# Design review: a helical minibinder against lactoylglutathione lyase

The binder covered a largely loop-built surface of a Bacteroidaceae lactoylglutathione lyase, bordered by strands and a short stretch of helix. It was an 83-residue minibinder that faced the target with its first and third helices.

Target sequence: MLNEILFHHVGYVVADIRLSAAQFAQLGYVAGEILYDEGLQVELCYLTKEGAPLVELVHQLQSGSLEASLLHANGVMPYHLAYEALGFDKACEELLAQGYERLFAPVQVGALQGIRICYFHHPDAGYIELIEKR

Starting binder: SDEEERERQAREQAEDLLERLDRGFAYFRENGDKLSDEEKEEFAAKLNDMQNKVEKAMKDGDLDINRLMGIGLELHQMLKQLQ

All structures and outcomes here were computed, and no affinity was measured. Mutations always refer to the binder, and target residues are marked as such.

## Round 1

E5→R, M69→Q, H76→F and L79→A came together. M69 had rested on target F104, and H76 had hydrogen-bonded to target E101 and Y127, while E5 and L79 only grazed the surface. The variant underperformed the starting design in silico. R5 reached target Q108 and F76 kept the histidine's packing without its hydrogen bonds. Q69 nearly left target F104, a plausible cost of adding polarity beside an aromatic ring.

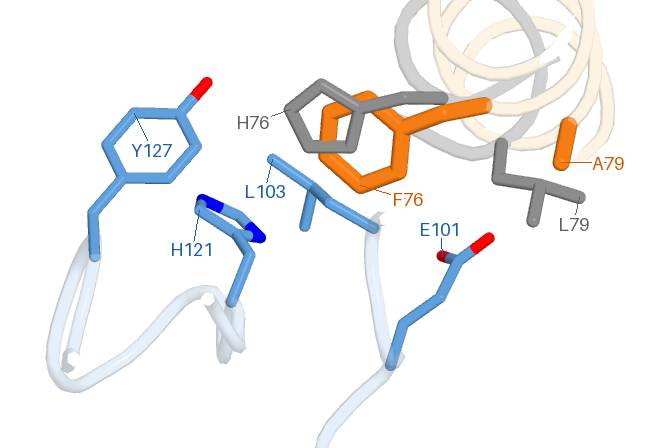
H76→F and L79→A near target E101, L103, H121 and Y127, with old side chains gray, new ones orange and target residues blue. Dashes in these pictures mark polar contacts in a single prediction; the text follows the consensus of the predictions, so the two can differ.

## Round 2

R8→E, D16→A, H76→R and K80→R were combined. R8 had no steady partner, D16 formed a salt bridge with target R102, H76 lay against target L103 and Y127, and K80 touched target H121. The predicted effect was strongly negative. No reliable pose emerged; losing the salt bridge or crowding position 76 may have contributed.

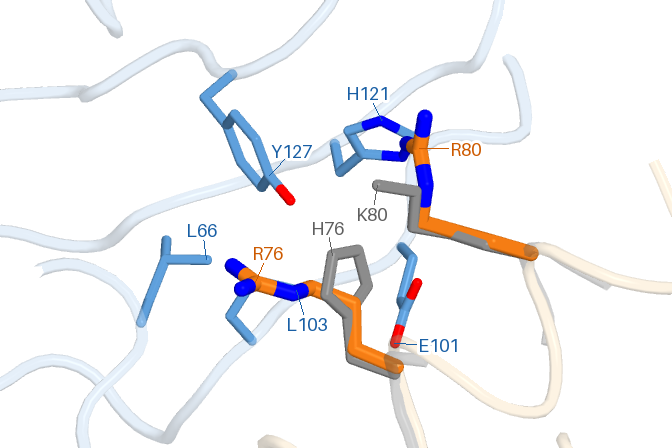
H76→R and K80→R, overlaid on the earlier pose, near target E101, L103, H121 and Y127.

## Round 3

E5→D, Q13→N, E19→D and R20→Y all lay in helix 1. The glutamates were peripheral, but Q13 hydrogen-bonded to the backbone of target A105, and R20 to that of target R102 and L103, besides pairing with target E101. This design was predicted to bind far worse. Its placement was uncertain, perhaps because two backbone-binding side chains changed at once.

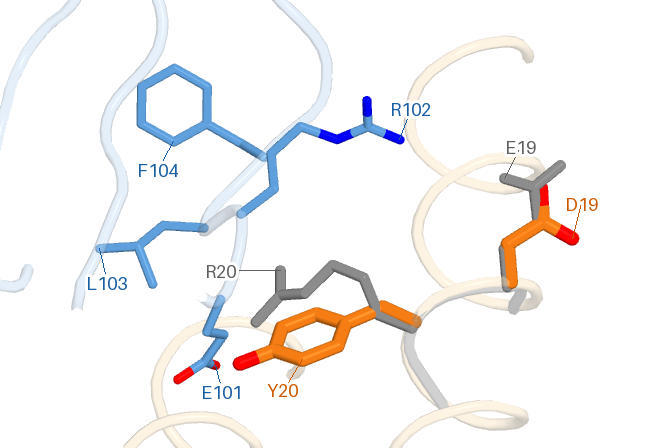
R20→Y and E19→D, overlaid on the earlier pose, beside target E101 to F104.

## Round 4

R6→K altered a residue without steady contacts, and K80→R one resting on target H121. The prediction hardly moved. K6 stayed free and R80 kept the contact, as might be expected of swaps that preserve charge.

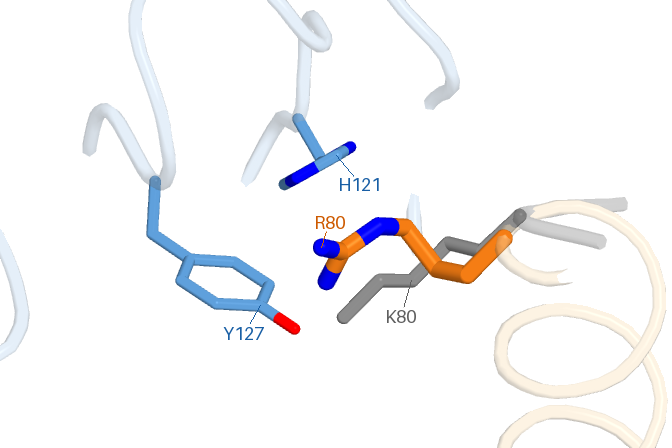
K80→R beside target H121 and Y127.

## Round 5

Q13→R and D16→S replaced both residues bonded to the backbone of target A105, including the partner of target R102. The pair underperformed badly in silico, with no trustworthy pose. Removing an acid and adding a base near a target arginine probably made a poor electrostatic match.

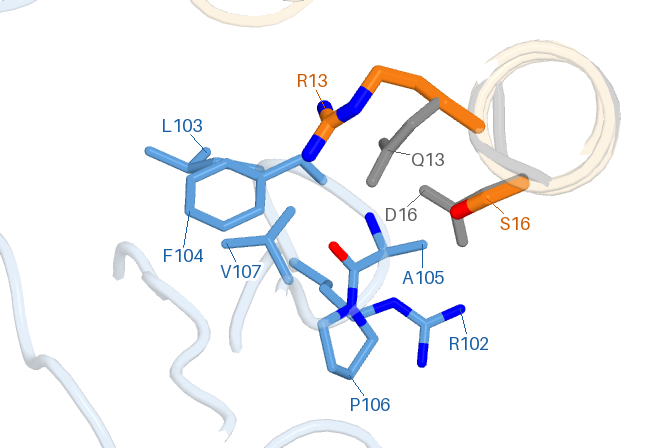
Q13→R and D16→S, overlaid on the earlier pose, along target R102 to V107.

## Round 6

R20→Y changed the arginine bridging to target E101, and L73→P a leucine lying on target S65 and L66. The predicted effect was negative. Y20 hydrogen-bonded to target E101 but lost the salt bridge and backbone bonds. P73 made only faint contact, and proline may also have strained helix 3.

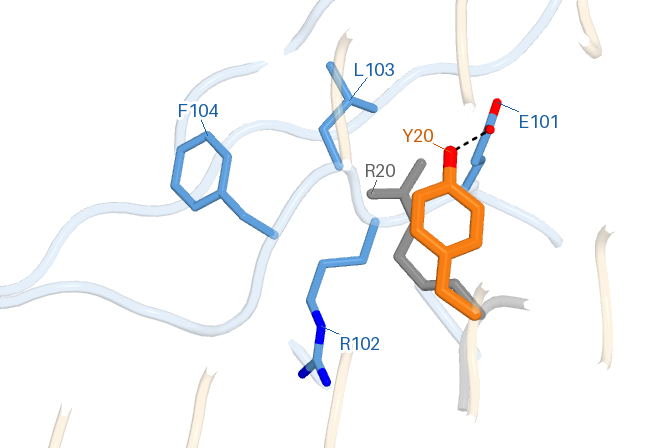
R20→Y beside target E101 to F104.

## Round 7

R6→F and Q9→E affected one free residue and one that brushed target Q108. Predicted binding was essentially unchanged. Neither replacement found a steady partner, suggesting these positions contributed little here.

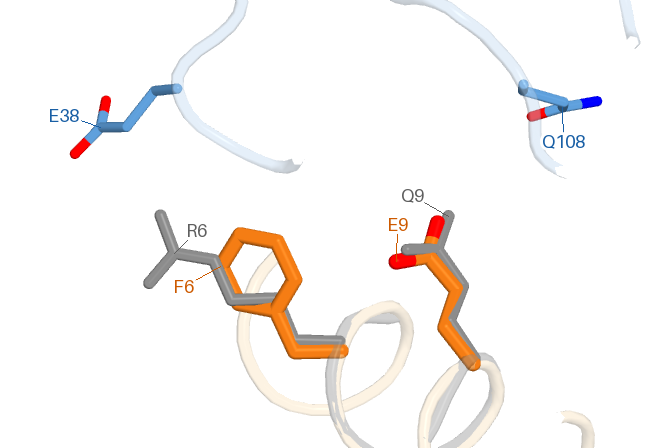
R6→F and Q9→E near target E38 and Q108.

## Round 8

Q9→E returned with Q13→N, N66→H and M69→L. Q9 had skimmed target Q108, Q13 and N66 had hydrogen-bonded to target A105 and Q62 respectively, and M69 had contacted target F104. The variant was predicted to bind much worse. H66 touched target Q62 without the hydrogen bond, but N13 and L69 kept their predecessors' contacts, so the size of the drop was unexplained.

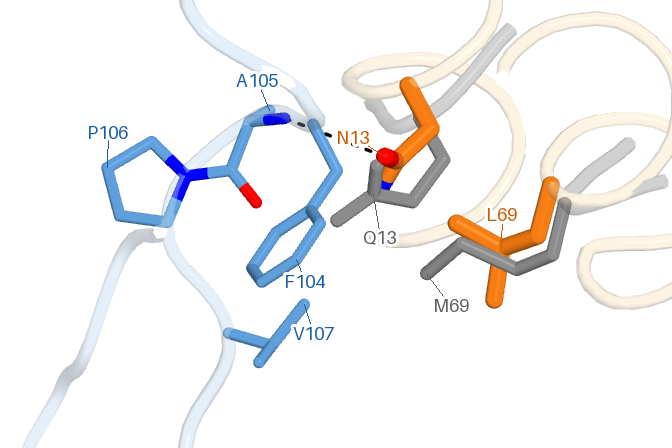
Q13→N and M69→L against target F104 to V107.

## Round 9

I65→L changed a residue with no steady contact, and L73→V shortened the side chain on target S65 and L66. The pair outperformed the starting design in silico and became the running best. L65 just reached target G39, and V73 kept the same partners. A subtly better hydrophobic fit was possible, though the contacts revealed little.

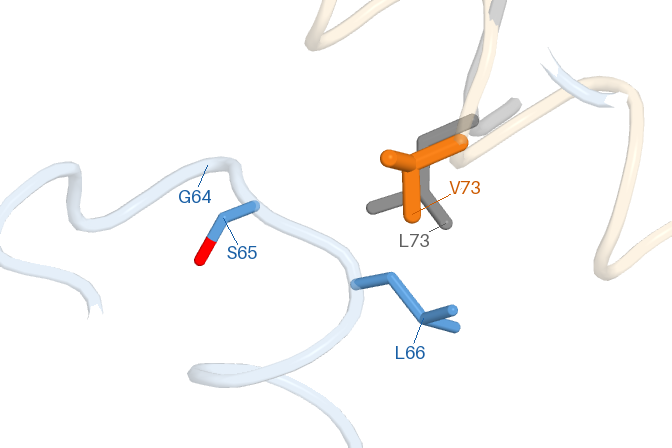
L73→V beside target G64, S65 and L66.

## Round 10

R6→N replaced a free arginine, and N66→A removed a hydrogen bond to target Q62. The predicted effect was neutral, and the running best stood. N6 brushed target G39, while A66 settled against target Q41. Helix 1 gained some contacts and lost others, so the changes may have balanced.

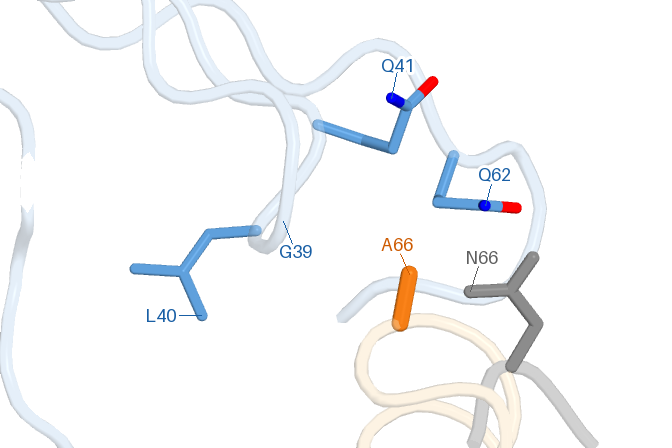
N66→A near target G39, L40, Q41 and Q62.

## Round 11

V73→K replaced the valine on target S65 and L66, and L79→M a leucine grazing target E101. Predicted binding became far worse. K73 formed a salt bridge with target E67 and M79 touched nothing steadily. The pose shifted, and D16 and R20 each lost a bond to the target backbone. The new charge pair may have drawn the binder out of register.

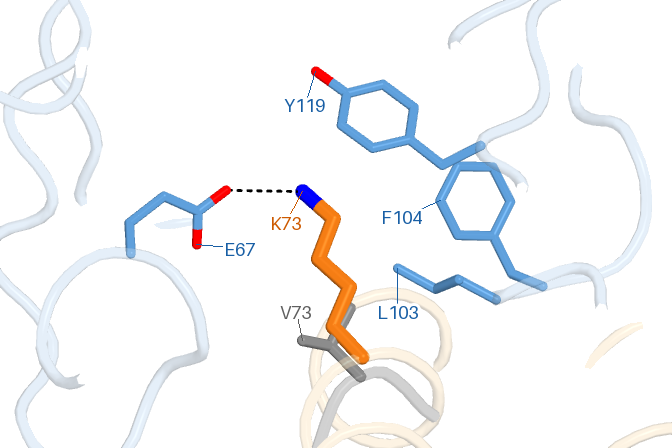
V73→K near target E67, L103, F104 and Y119, with the old binder overlaid on the new pose.

## Round 12

E5→R, N66→A, G72→S and H76→F were applied together. E5 and G72 lacked steady contacts, N66 bonded to target Q62, and H76 to target E101 and Y127. The predicted effect was positive, and all four were carried forward.

R5 met target Q108, A66 lay on target L40 and Q41, and F76 sat among target E101, L103, H121 and Y127. S72 touched target F104 and hydrogen-bonded to the backbone of target L103, although R20 lost its salt bridge. The serine, the only mutation not tried before, was a plausible contributor, but its effect was not isolated.

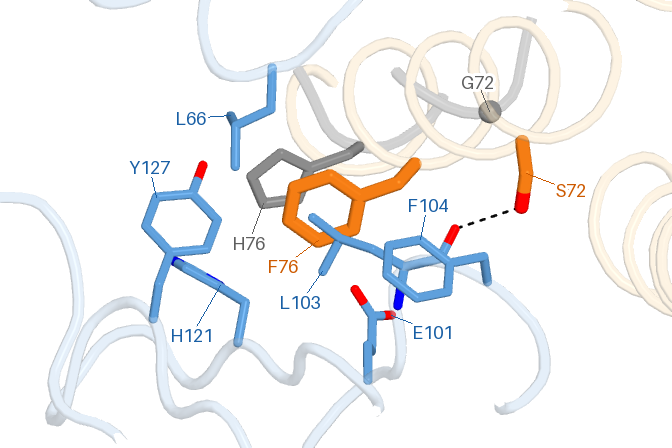
H76→F and G72→S near target L103, F104, H121 and Y127.

## Round 13

Q13→E altered the residue bonded to target A105, and V73→Y enlarged one now touching target L66 and L103. The variant underperformed the running best in silico. E13 retained a backbone bond and Y73 spread over target S65, L66 and S69, but S72 lost both its contacts. The bulky ring may have levered helix 3 away.

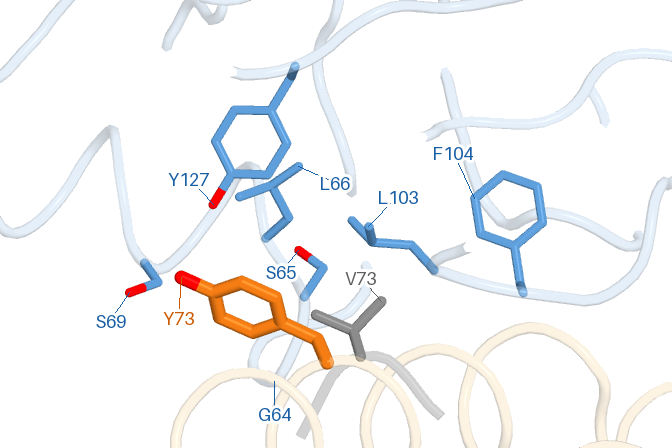
V73→Y among target S65, L66, S69, L103 and F104.

## Round 14

D16→R, R20→S, L65→Q and A66→Y spanned both helices. D16 had paired with target R102, R20 had bonded to target L103, and L65 and A66 had shared target L40. The result was predicted to bind far worse and could not be placed with confidence. Charge repulsion, lost hydrophobic contact and crowding were all possible causes.

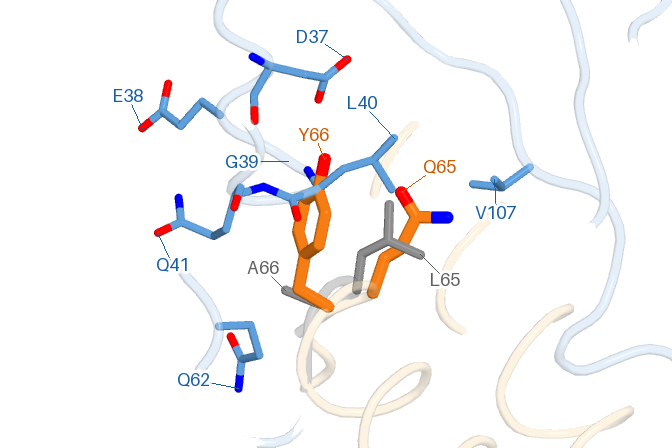
A66→Y and L65→Q, overlaid on the earlier pose, near target G39, L40, Q41 and V107.

## Round 15

M69→R replaced a methionine spanning target L40, F104 and V107, while F76→H reverted the ring beside target L103 and Y127. The predicted effect was negative. H76 regained its hydrogen bonds, and R69 bonded to target Q62 and the backbone of target L40 but left target F104 and V107. The added polar contacts apparently did not repay the lost hydrophobic packing.

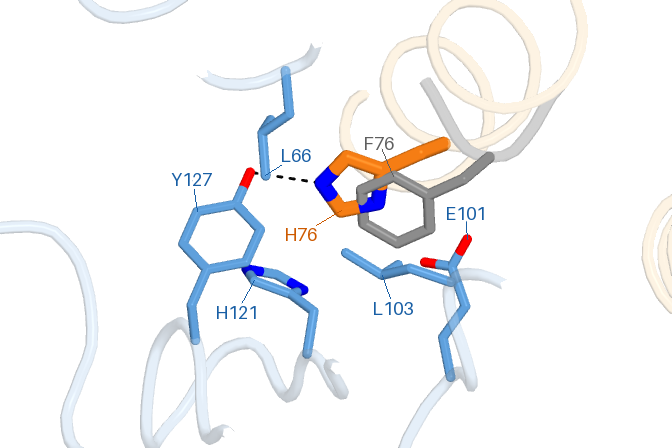
F76→H among target E101, L103, H121 and Y127.

## Round 16

R5→E reverted the residue on target Q108, and K80→Y replaced one hydrogen-bonded to target H121. The design performed on a par with the running best in silico. E5 mostly withdrew, and Y80 kept the packing without the bond, suggesting neither lost interaction was essential.

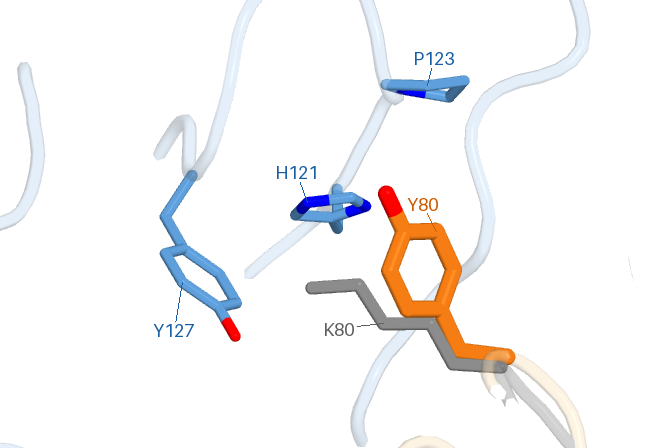
K80→Y near target H121, P123 and Y127.

## Round 17

R20→Q shortened the side chain bonded to the backbone of target L103, and L65→F enlarged the one against target L40 and V107. The predicted effect was sharply negative, with no dependable pose. Glutamine may have lacked the reach, or phenylalanine the room.

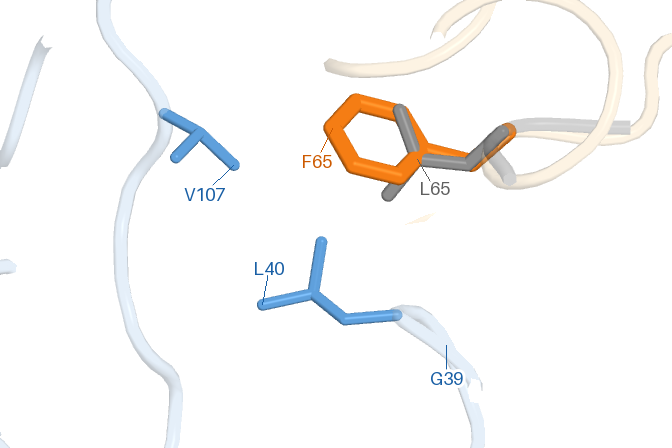
L65→F, overlaid on the earlier pose, near target G39, L40 and V107.

## Round 18

R6→N changed a residue now resting on target G39, and G70→A one that skimmed target G64. The pair was predicted to bind better and became the running best. N6 loosened its contact, A70 lightly touched target Q62 to S65, and L65 gained packing on target G39. Since R6→N had been part of a neutral round, the likelier contributor was alanine, which favors a helix more than glycine does.

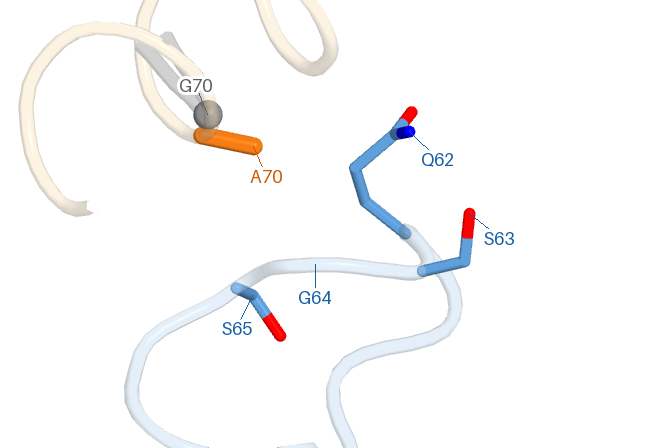
G70→A beside target Q62 to S65.

## Round 19

Q77→F replaced a residue grazing target L66 and S69, and Q81→K one without steady contacts. Predicted binding stayed level, so neither was kept. F77 leaned on target L66 while K80 lost its packing on target H121, possibly an even trade.

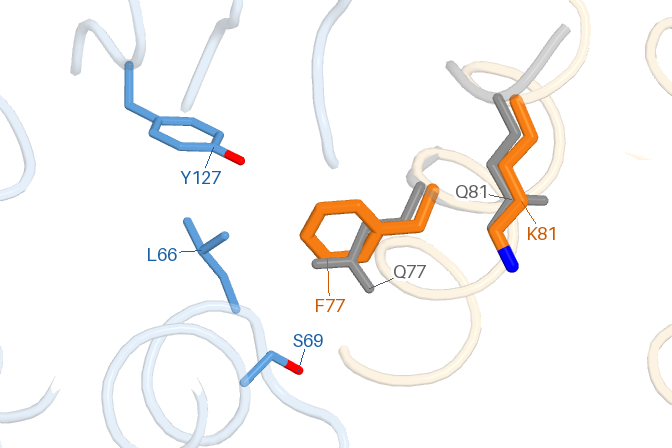
Q77→F and Q81→K near target L66, S69 and Y127.

## The best design and what the target favored

The best design came from round 18 and carried E5→R, R6→N, I65→L, N66→A, G70→A, G72→S, L73→V and H76→F. It far outperformed the start in silico, with a confidently modelled interface.

Final binder: SDEERNERQAREQAEDLLERLDRGFAYFRENGDKLSDEEKEEFAAKLNDMQNKVEKAMKDGDLDLARLMAISVELFQMLKQLQ

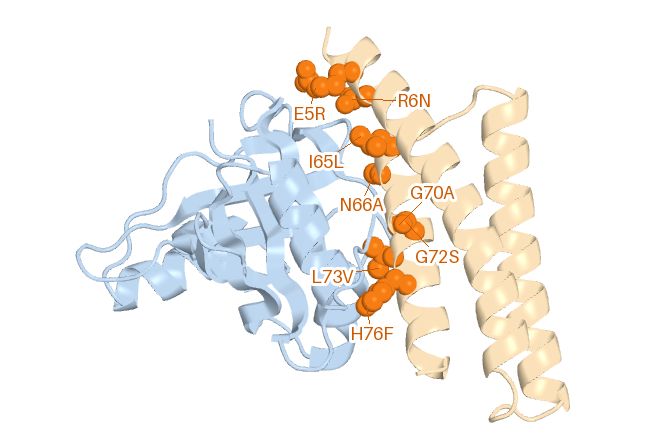
The final complex, with the target pale blue, the binder pale orange and side chains that differ from the start as orange spheres.

The predictions favored holding target residues 102 to 108 between two helices. Helix 1 supplied polar anchors: Q13 for the backbone of target A105, an acidic D16 for target R102, and a long R20 for the backbone of target L103. Every variant that changed one fared worse, though always alongside other mutations.

On helix 3, the predictions favored flexible, hydrophobic M69 across target L40, F104 and V107, moderately sized aliphatic residues at 65 and 73, and alanines at 66 and 70. A small hydrogen-bonding S72 suited the backbone of target L103, and a ring at 76, finally phenylalanine, sat by target H121 and Y127. Binder positions 5, 6, 9, 77, 80 and 81 appeared more tolerant.

The choices to avoid, judging by these combined mutations, were removing the acid at 16, polar residues at 69, large rings at 65 or 66, and proline, lysine or tyrosine at 73. New salt bridges or hydrogen bonds did not improve predicted binding when the pose shifted or the central packing was lost.